The starting design is a 116-residue nanobody set against a thioesterase domain-containing protein from Gammaproteobacteria. Every structure here is computed, and every change in binding is a prediction rather than a measurement.

Target: MMFRRQTTLEQLNALSRNTLMEPLGIVFTELGTDFLRATMPVGTRTHQPYGLLHGGASAALAETLGSTAAGLCVGEDEGVVGIEINANHLRGVREGVVTGTARPLHVGRSTQVWEMRIEDAAGELVCISRLTLAVIRRRS

Starting nanobody: QVQLQESGGGLVQPGGSLRLSCAASGDTSGINLMGWYRQSPGKQRELVATITGGGNKFHVYSVKGRFTISRENAKNAWYLQMNSLKPEDTGVYYCHAQDAAWFMSWGQGTQVTVSS

Computed backbone of the complex, before any changes:
Amino acid sequence: MMFRRQTTLEQLNALSRNTLMEPLGIVFTELGTDFLRATMPVGTRTHQPYGLLHGGASAALAETLGSTAAGLCVGEDEGVVGIEINANHLRGVREGVVTGTARPLHVGRSTQVWEMRIEDAAGELVCISRLTLAVIRRRS
Amino acid sequence: QVQLQESGGGLVQPGGSLRLSCAASGDTSGINLMGWYRQSPGKQRELVATITGGGNKFHVYSVKGRFTISRENAKNAWYLQMNSLKPEDTGVYYCHAQDAAWFMSWGQGTQVTVSS
Repeated sequence: MMFRRQTTLEQLNALSRNTLMEPLGIVFTELGTDFLRATMPVGTRTHQPYGLLHGGASAALAETLGSTAAGLCVGEDEGVVGIEINANHLRGVREGVVTGTARPLHVGRSTQVWEMRIEDAAGELVCISRLTLAVIRRRS
Repeated sequence: QVQLQESGGGLVQPGGSLRLSCAASGDTSGINLMGWYRQSPGKQRELVATITGGGNKFHVYSVKGRFTISRENAKNAWYLQMNSLKPEDTGVYYCHAQDAAWFMSWGQGTQVTVSS
């Protein structure tokens, strides 16, 4: 099992209430053995001024997925902190729902790198993102 | 580091109530998730309830409607009100904290025993 911390989709989604994830409508939908998946609606709450999915909303979805997945991969005496996220916006979406999937590229002792693929309802790639995190440890 | 101290456990009859308290001390500024877990004899530690810094509460299905988590922001303290206690609620209850960097802290545990 890649994820070292036990959780459920219900627990993860409860943590999203009264956060940025709520107005964006981000909902975790699947926790696999080595991936995490969530959806986000495309509509007026996630649109940019001309009625396409806002790139910042895509980045927020990616950050949510990658940071959550990374945190699930560390032990109780470890932490993770984000270093950098990038996002390439490849396709406009006007309505419907996008689905993001985070998968690990590297889960190391000191760093983790996650890839988030955000796709439209037809499965076309809307945004590709990478999140780099540092793994930190308590000194005792 | 954060130190957590539970209080309020004890022996109670079925249908009774207890209120558990957790006091946090040390470097508490980063705590953004607080909770209670329990460990019954022969079982793994399991989540009971959580509350976020923003006040969002989550209770596992088996305690929903009977237990209520709450917090006092000014005191770095959180509580578990346990009503309508059942023998299956017996176990060691641990307070739990997590910060934004995903570090976890645990209390030493307090025994709750529900029996006739």

The binder's CDR3 loop lays Trp102 against target Thr68, Gly71 and Val80, and Phe103 between target stretches Asp77–Gly79 and Ile136–Arg138. CDR1 and CDR2 meet the helix and loop running from target Glu10 to Asn18. This design is the first lead.

## Trial 1: M104Q

Q: In CDR3, Met104 rests against target Arg5 and Glu76. Is the M104Q variant predicted to retain less affinity than the starting design?

A: No, it is predicted to hold more, and becomes the current lead. Gln104 keeps the Arg5 contact and a backbone hydrogen bond to target Arg138. An amide may suit these charged surroundings better than methionine.

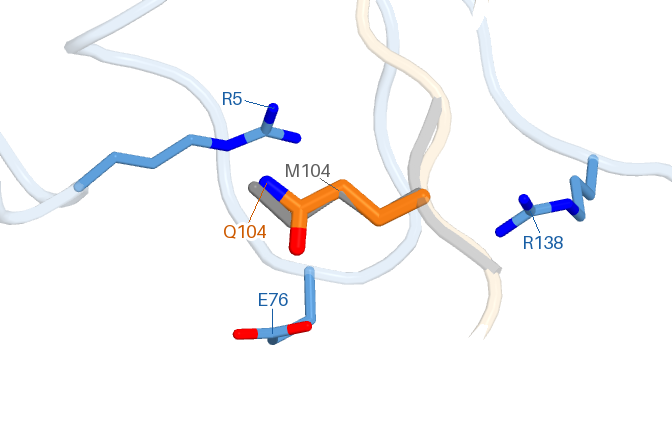
M104Q, old side chain gray and new orange, with target Arg5, Glu76 and Arg138 in blue. Each close-up shows one of several predicted models, with close polar atoms joined by dashes; only those that persist from model to model count as bonds in the text.

## Trial 2: L33I, G54H, A101F

Q: Leu33 (CDR1) grazes target Leu15, Gly54 (CDR2) has no steady partner, and Ala101 (CDR3) hydrogen-bonds to target Val80, backbone to backbone. Are L33I, G54H and A101F together a predicted improvement?

A: Yes, and all three stay. Ile33 settles against Leu15, His54 meets target Asn18, and Phe101 adds packing on target Val81 and Ile136. Burying more surface probably helps, though no single mutation can be credited.

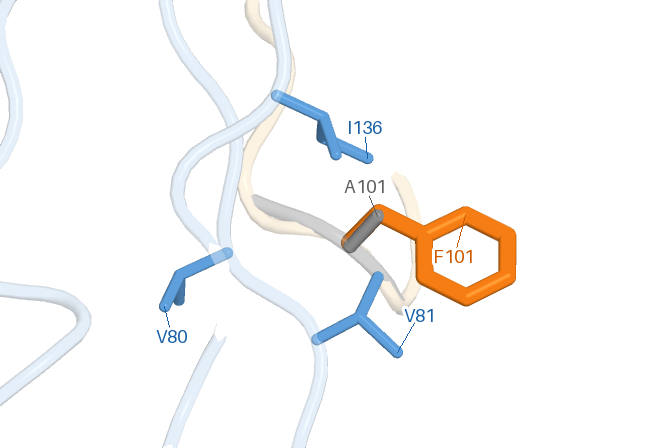
A101F with target Val80, Val81 and Ile136.

## Trial 3: F58W

Q: In CDR2, Phe58 lies along target Glu10, Gln11 and Ala14. Rate F58W as modelled: helps, hurts, or neutral?

A: Neutral, so Phe58 stays. Tryptophan covers the same residues and adds a hydrogen bond to Glu10, which may merely replace one with water.

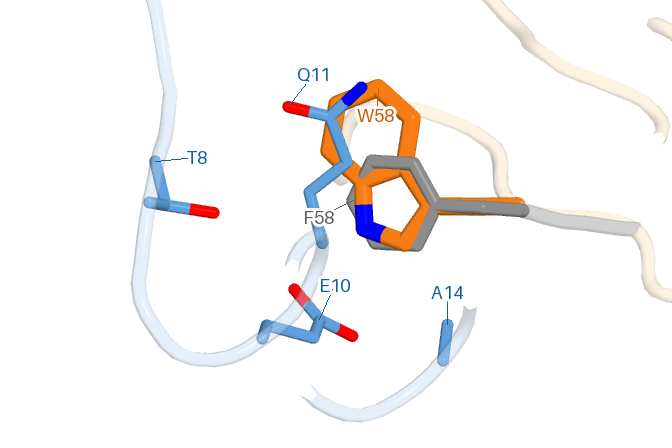
F58W with target Glu10, Gln11 and Ala14.

## Trial 4: S105D

Q: Ser105 in CDR3 only brushes target Arg138. Does S105D lower the predicted affinity?

A: No, predicted affinity rises, and the mutation is kept. Asp105 forms a salt bridge with Arg138, the likely source of the gain, and binder Trp106 hydrogen-bonds to target Glu76.

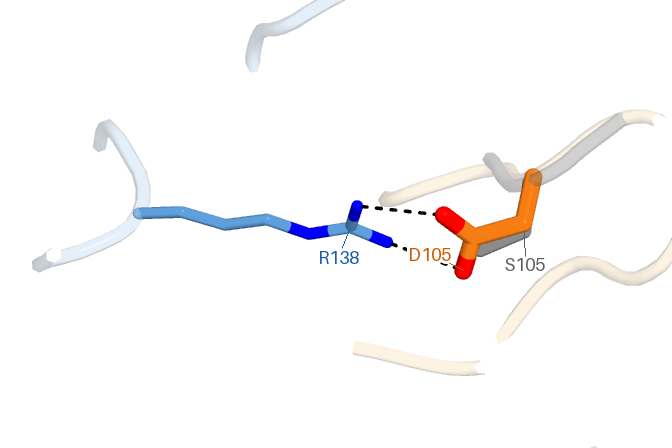
S105D with target Arg138.

## Trial 5: T52I

Q: Thr52 in CDR2 just reaches target Leu15. Is T52I expected to improve on the current lead?

A: No, it is a step backward and is dropped. Isoleucine adds no packing, while binder Ile33 loses Leu15 and binder Trp102 loses target Thr68. The extra bulk may disturb the fit.

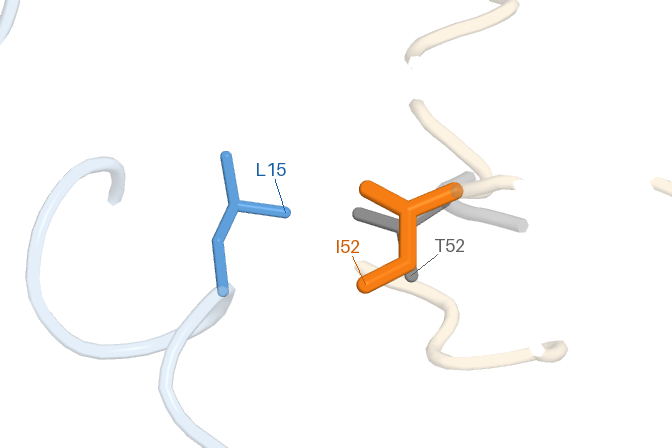
T52I with target Leu15.

## Trial 6: W102Q

Q: Trp102 in CDR3 nestles among target Arg5, Thr68, Gly71, Leu72 and Val80. Is W102Q predicted to help, hurt, or be neutral?

A: It hurts badly, and Trp102 stays. Glutamine keeps the backbone hydrogen bond to Arg5 but packs only against Gly71 and Val80. It probably cannot fill the space the broad indole ring occupies.

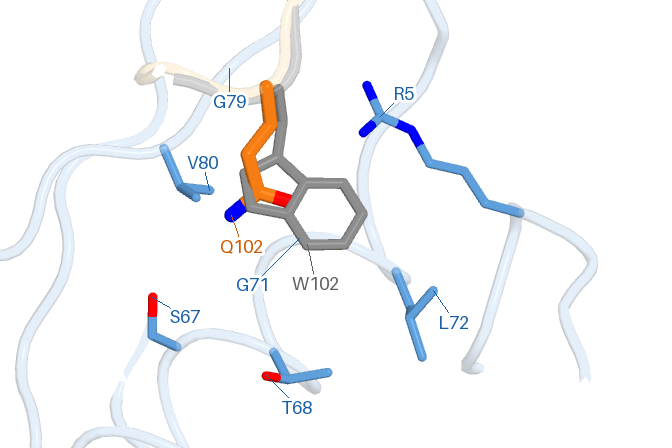
W102Q with target Arg5, Thr68, Gly71, Leu72 and Val80.

## Trial 7: F103L

Q: Phe103 in CDR3 spans target Asp77–Gly79 and Ile136–Arg138. Does F103L retain less computed affinity?

A: No, the prediction is about the same, and the current lead stands. Leucine gives up Asp77 and Arg137 but keeps the rest, suggesting that nonpolar packing matters more than aromaticity.

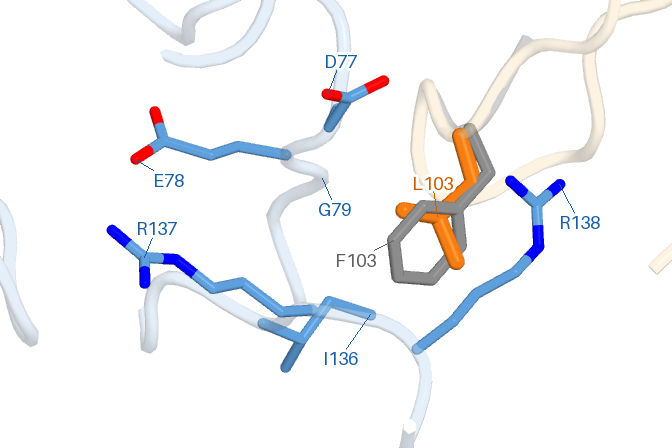
F103L with target Asp77–Gly79 and Ile136–Arg138.

## Trial 8: D105G

Q: Asp105 in CDR3 pairs with target Arg138. Is D105G a predicted improvement?

A: No, a step backward, so aspartate remains. Glycine makes no lasting contact, which supports the value of the salt bridge, though a looser loop could also contribute.

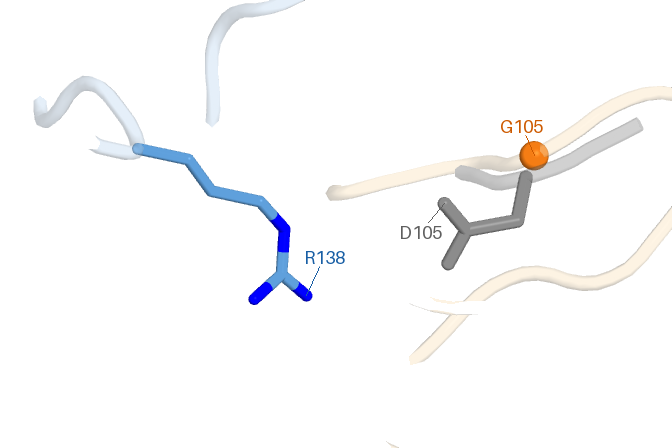
D105G with target Arg138.

## Trial 9: K57R, F58W

Q: In CDR2, the Lys57 backbone hydrogen-bonds to target Arg17, and Phe58 covers target Glu10, Gln11 and Ala14. Rate K57R with F58W as modelled: helps, hurts, or neutral?

A: Neutral, and neither is kept. Arg57 loses that bond and only skims Ala14, while Trp58 bonds to Glu10. Since F58W alone is also neutral, K57R seems to matter little.

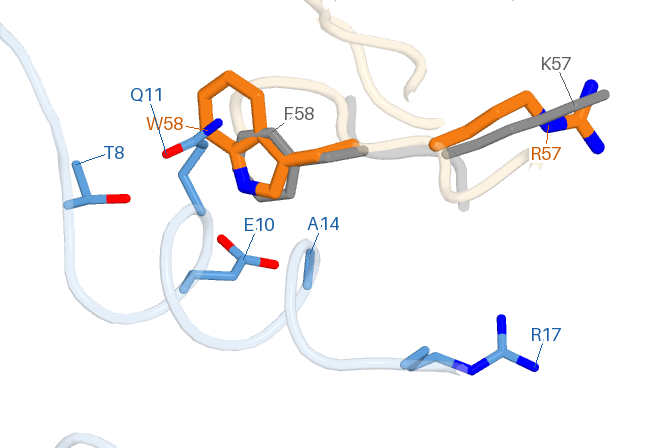
K57R and F58W with target Glu10, Gln11, Ala14 and Arg17.

## Trial 10: T50V

Q: Thr50 in CDR2 has no stable target contact. Does T50V leave less predicted affinity?

A: No, the prediction hardly moves, and the mutation is set aside. Val50 reaches target Leu15 as binder Ile33 loses it, perhaps an even trade.

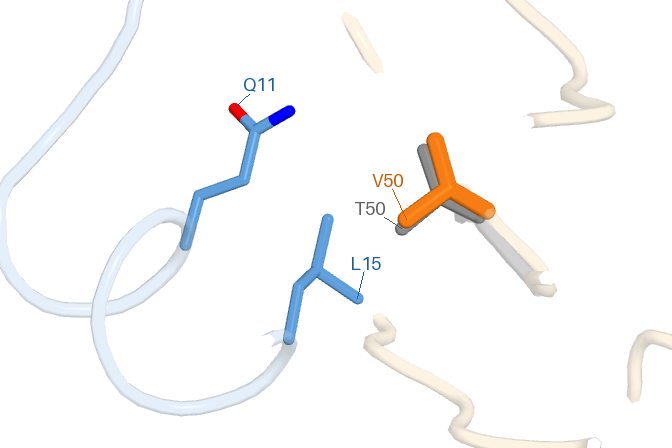
T50V with target Gln11 and Leu15.

## Trial 11: F103Y

Q: Binder Phe103 sits between target Asp77–Gly79 and Ile136–Arg138. Is F103Y expected to improve on the current lead?

A: No, it is a large step backward and is discarded. Tyrosine hydrogen-bonds to the Arg137 backbone but loses Asp77, and binder Gln1 leaves Arg138. These shifts hardly explain so large a drop; the hydroxyl may be costly to accommodate.

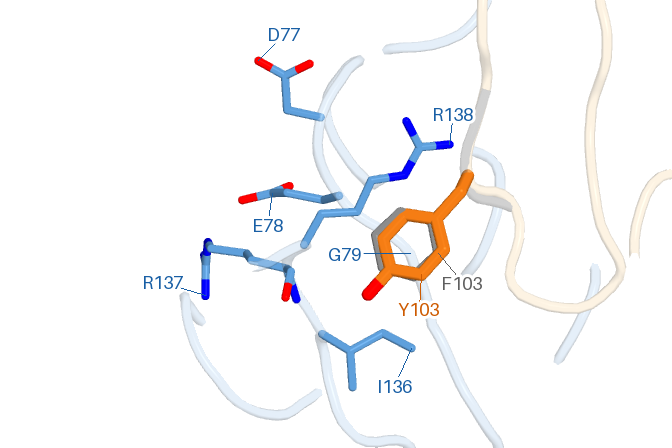
F103Y with target Asp77–Gly79 and Ile136–Arg138.

## Trial 12: Q104M

Q: In the current lead, Gln104 hydrogen-bonds to the backbone of target Glu76. Is the reversal Q104M predicted to help, hurt, or be neutral?

A: It hurts, so glutamine stays. Methionine packs against target Arg5 and Glu76 but loses that bond, and again seems a poorer match for this polar patch.

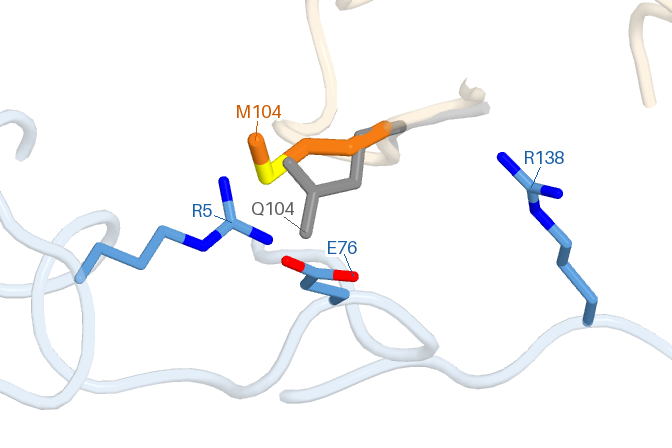
Q104M with target Arg5, Glu76 and Arg138.

## Trial 13: Q98E

Q: Gln98 in CDR3 lightly touches target Arg5. Does Q98E retain less modelled affinity?

A: Yes, far less is predicted, and Gln98 remains. Glutamate forms no salt bridge with Arg5, and binder Lys57 loses its bond to target Arg17. The contacts offer no clear cause, though an unpaired charge may be to blame.

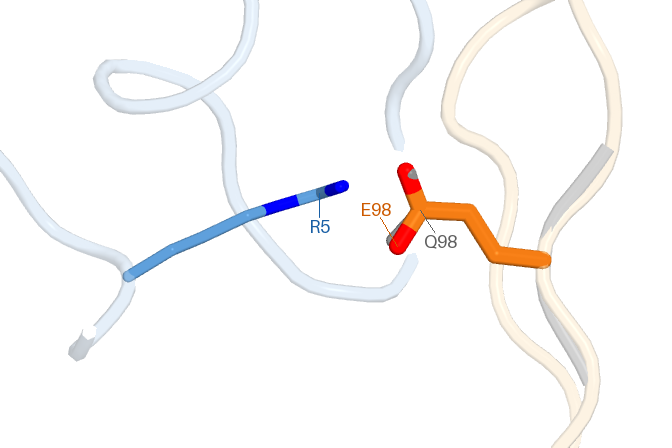
Q98E with target Arg5.

## Trial 14: T50F, G53K

Q: Neither Thr50 nor Gly53 in CDR2 steadily touches the target. Are T50F and G53K together a predicted improvement?

A: Yes, and both join the current lead. Phe50 leans on target Leu15, Lys53 finds no steady partner, and binder Asn56 bonds to the backbone of target Ala14. Covering Leu15 is a plausible reason, but neither mutation is tested alone.

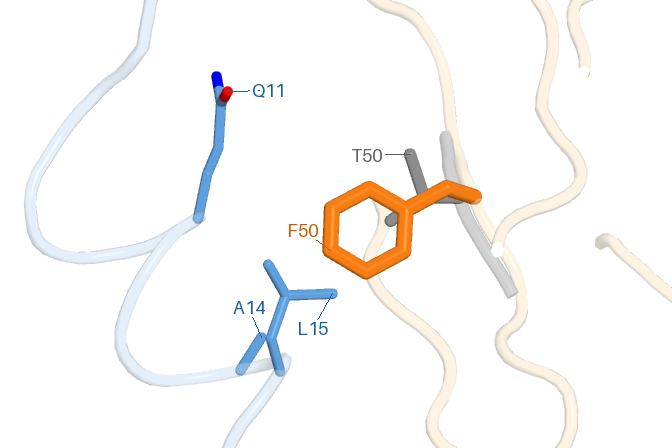
T50F with target Gln11, Ala14 and Leu15.

## Trial 15: F58W, F101Y, F103I

Q: Binder Phe58 lies on the target's Glu10 helix, Phe101 on target Val81, and Phe103 between target Glu78–Gly79 and Ile136–Arg138. Rate F58W, F101Y and F103I together as modelled: helps, hurts, or neutral?

A: Neutral, so none is adopted. Trp58 covers the same helix, Tyr101 adds Ile136, and Ile103 loses Arg137. Each swap may be tolerated, or their effects may cancel.

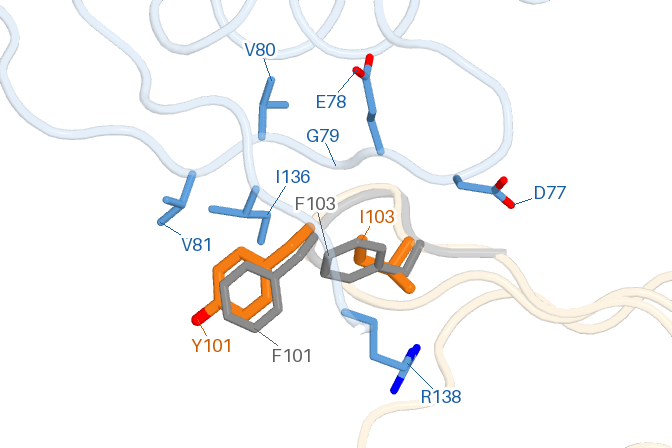
F101Y and F103I with target Asp77–Val81, Ile136 and Arg138.

## Trial 16: Q104V

Q: The backbone of binder Gln104 now hydrogen-bonds to target Arg138. Does Q104V reduce the expected affinity?

A: No, it is predicted to be about the same, and glutamine stays. Valine keeps that bond and adds packing and a backbone bond with target Glu76. Polarity thus seems optional here, and methionine's drawback may be its shape or flexibility.

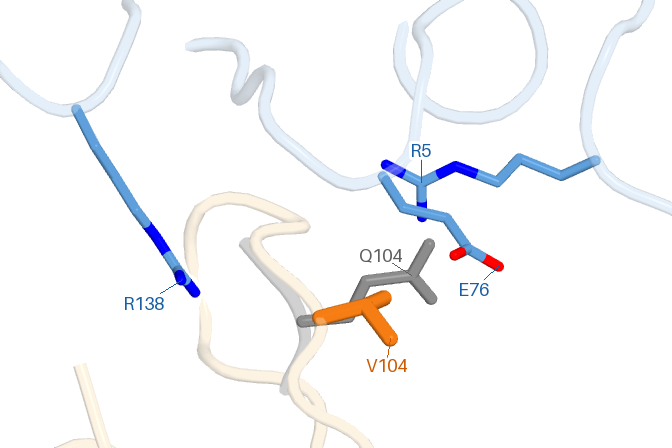
Q104V with target Arg5, Glu76 and Arg138.

## Trial 17: T52S

Q: Thr52 in CDR2 still only grazes target Leu15. Is T52S a predicted improvement?

A: Yes, and it is kept. Serine's own contact remains slight, but its neighbors shift: binder His54 meets target Thr19, and binder Asn56 packs against Leu15 while giving up bonds to target Ala14 and Asn18. With isoleucine worse and serine better, a small side chain probably lets the loop settle.

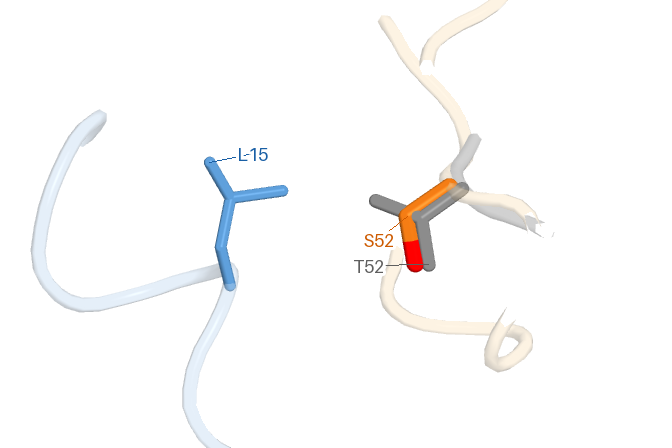
T52S with target Leu15.

## The final design

The best design comes from trial 17 and carries L33I, T50F, T52S, G53K, G54H, A101F, M104Q and S105D. It is predicted to bind far better than the start, with a confidently modelled interface.

Final nanobody: QVQLQESGGGLVQPGGSLRLSCAASGDTSGINIMGWYRQSPGKQRELVAFISKHGNKFHVYSVKGRFTISRENAKNAWYLQMNSLKPEDTGVYYCHAQDAFWFQDWGQGTQVTVSS

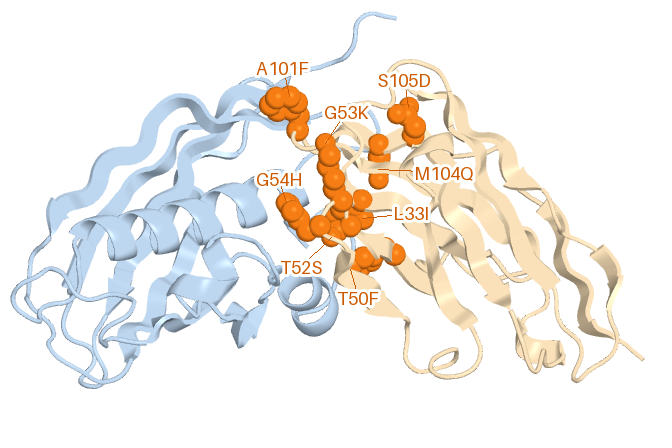
The final complex, target pale blue and binder pale orange, with changed side chains as orange spheres.

## What this target wants

The predictions favor an interface anchored by CDR3: tryptophan at 102 against the target's Thr68–Leu72 helix, phenylalanine or leucine at 103, and aspartate at 105 facing target Arg138. Glutamine or valine suits 104, and position 101 pairs its backbone with target Val80.

Around target Leu15, they favor a small residue at binder position 52, with phenylalanine or tryptophan at 58 along the same helix. The binder's hydrophobic Ile33, Phe50 and Phe101 also look useful, though each arrives alongside other mutations.

In the binder, the predictions argue most strongly against glutamine at 102, tyrosine at 103 and glutamate at 98, and also against isoleucine at 52, methionine at 104 and glycine at 105.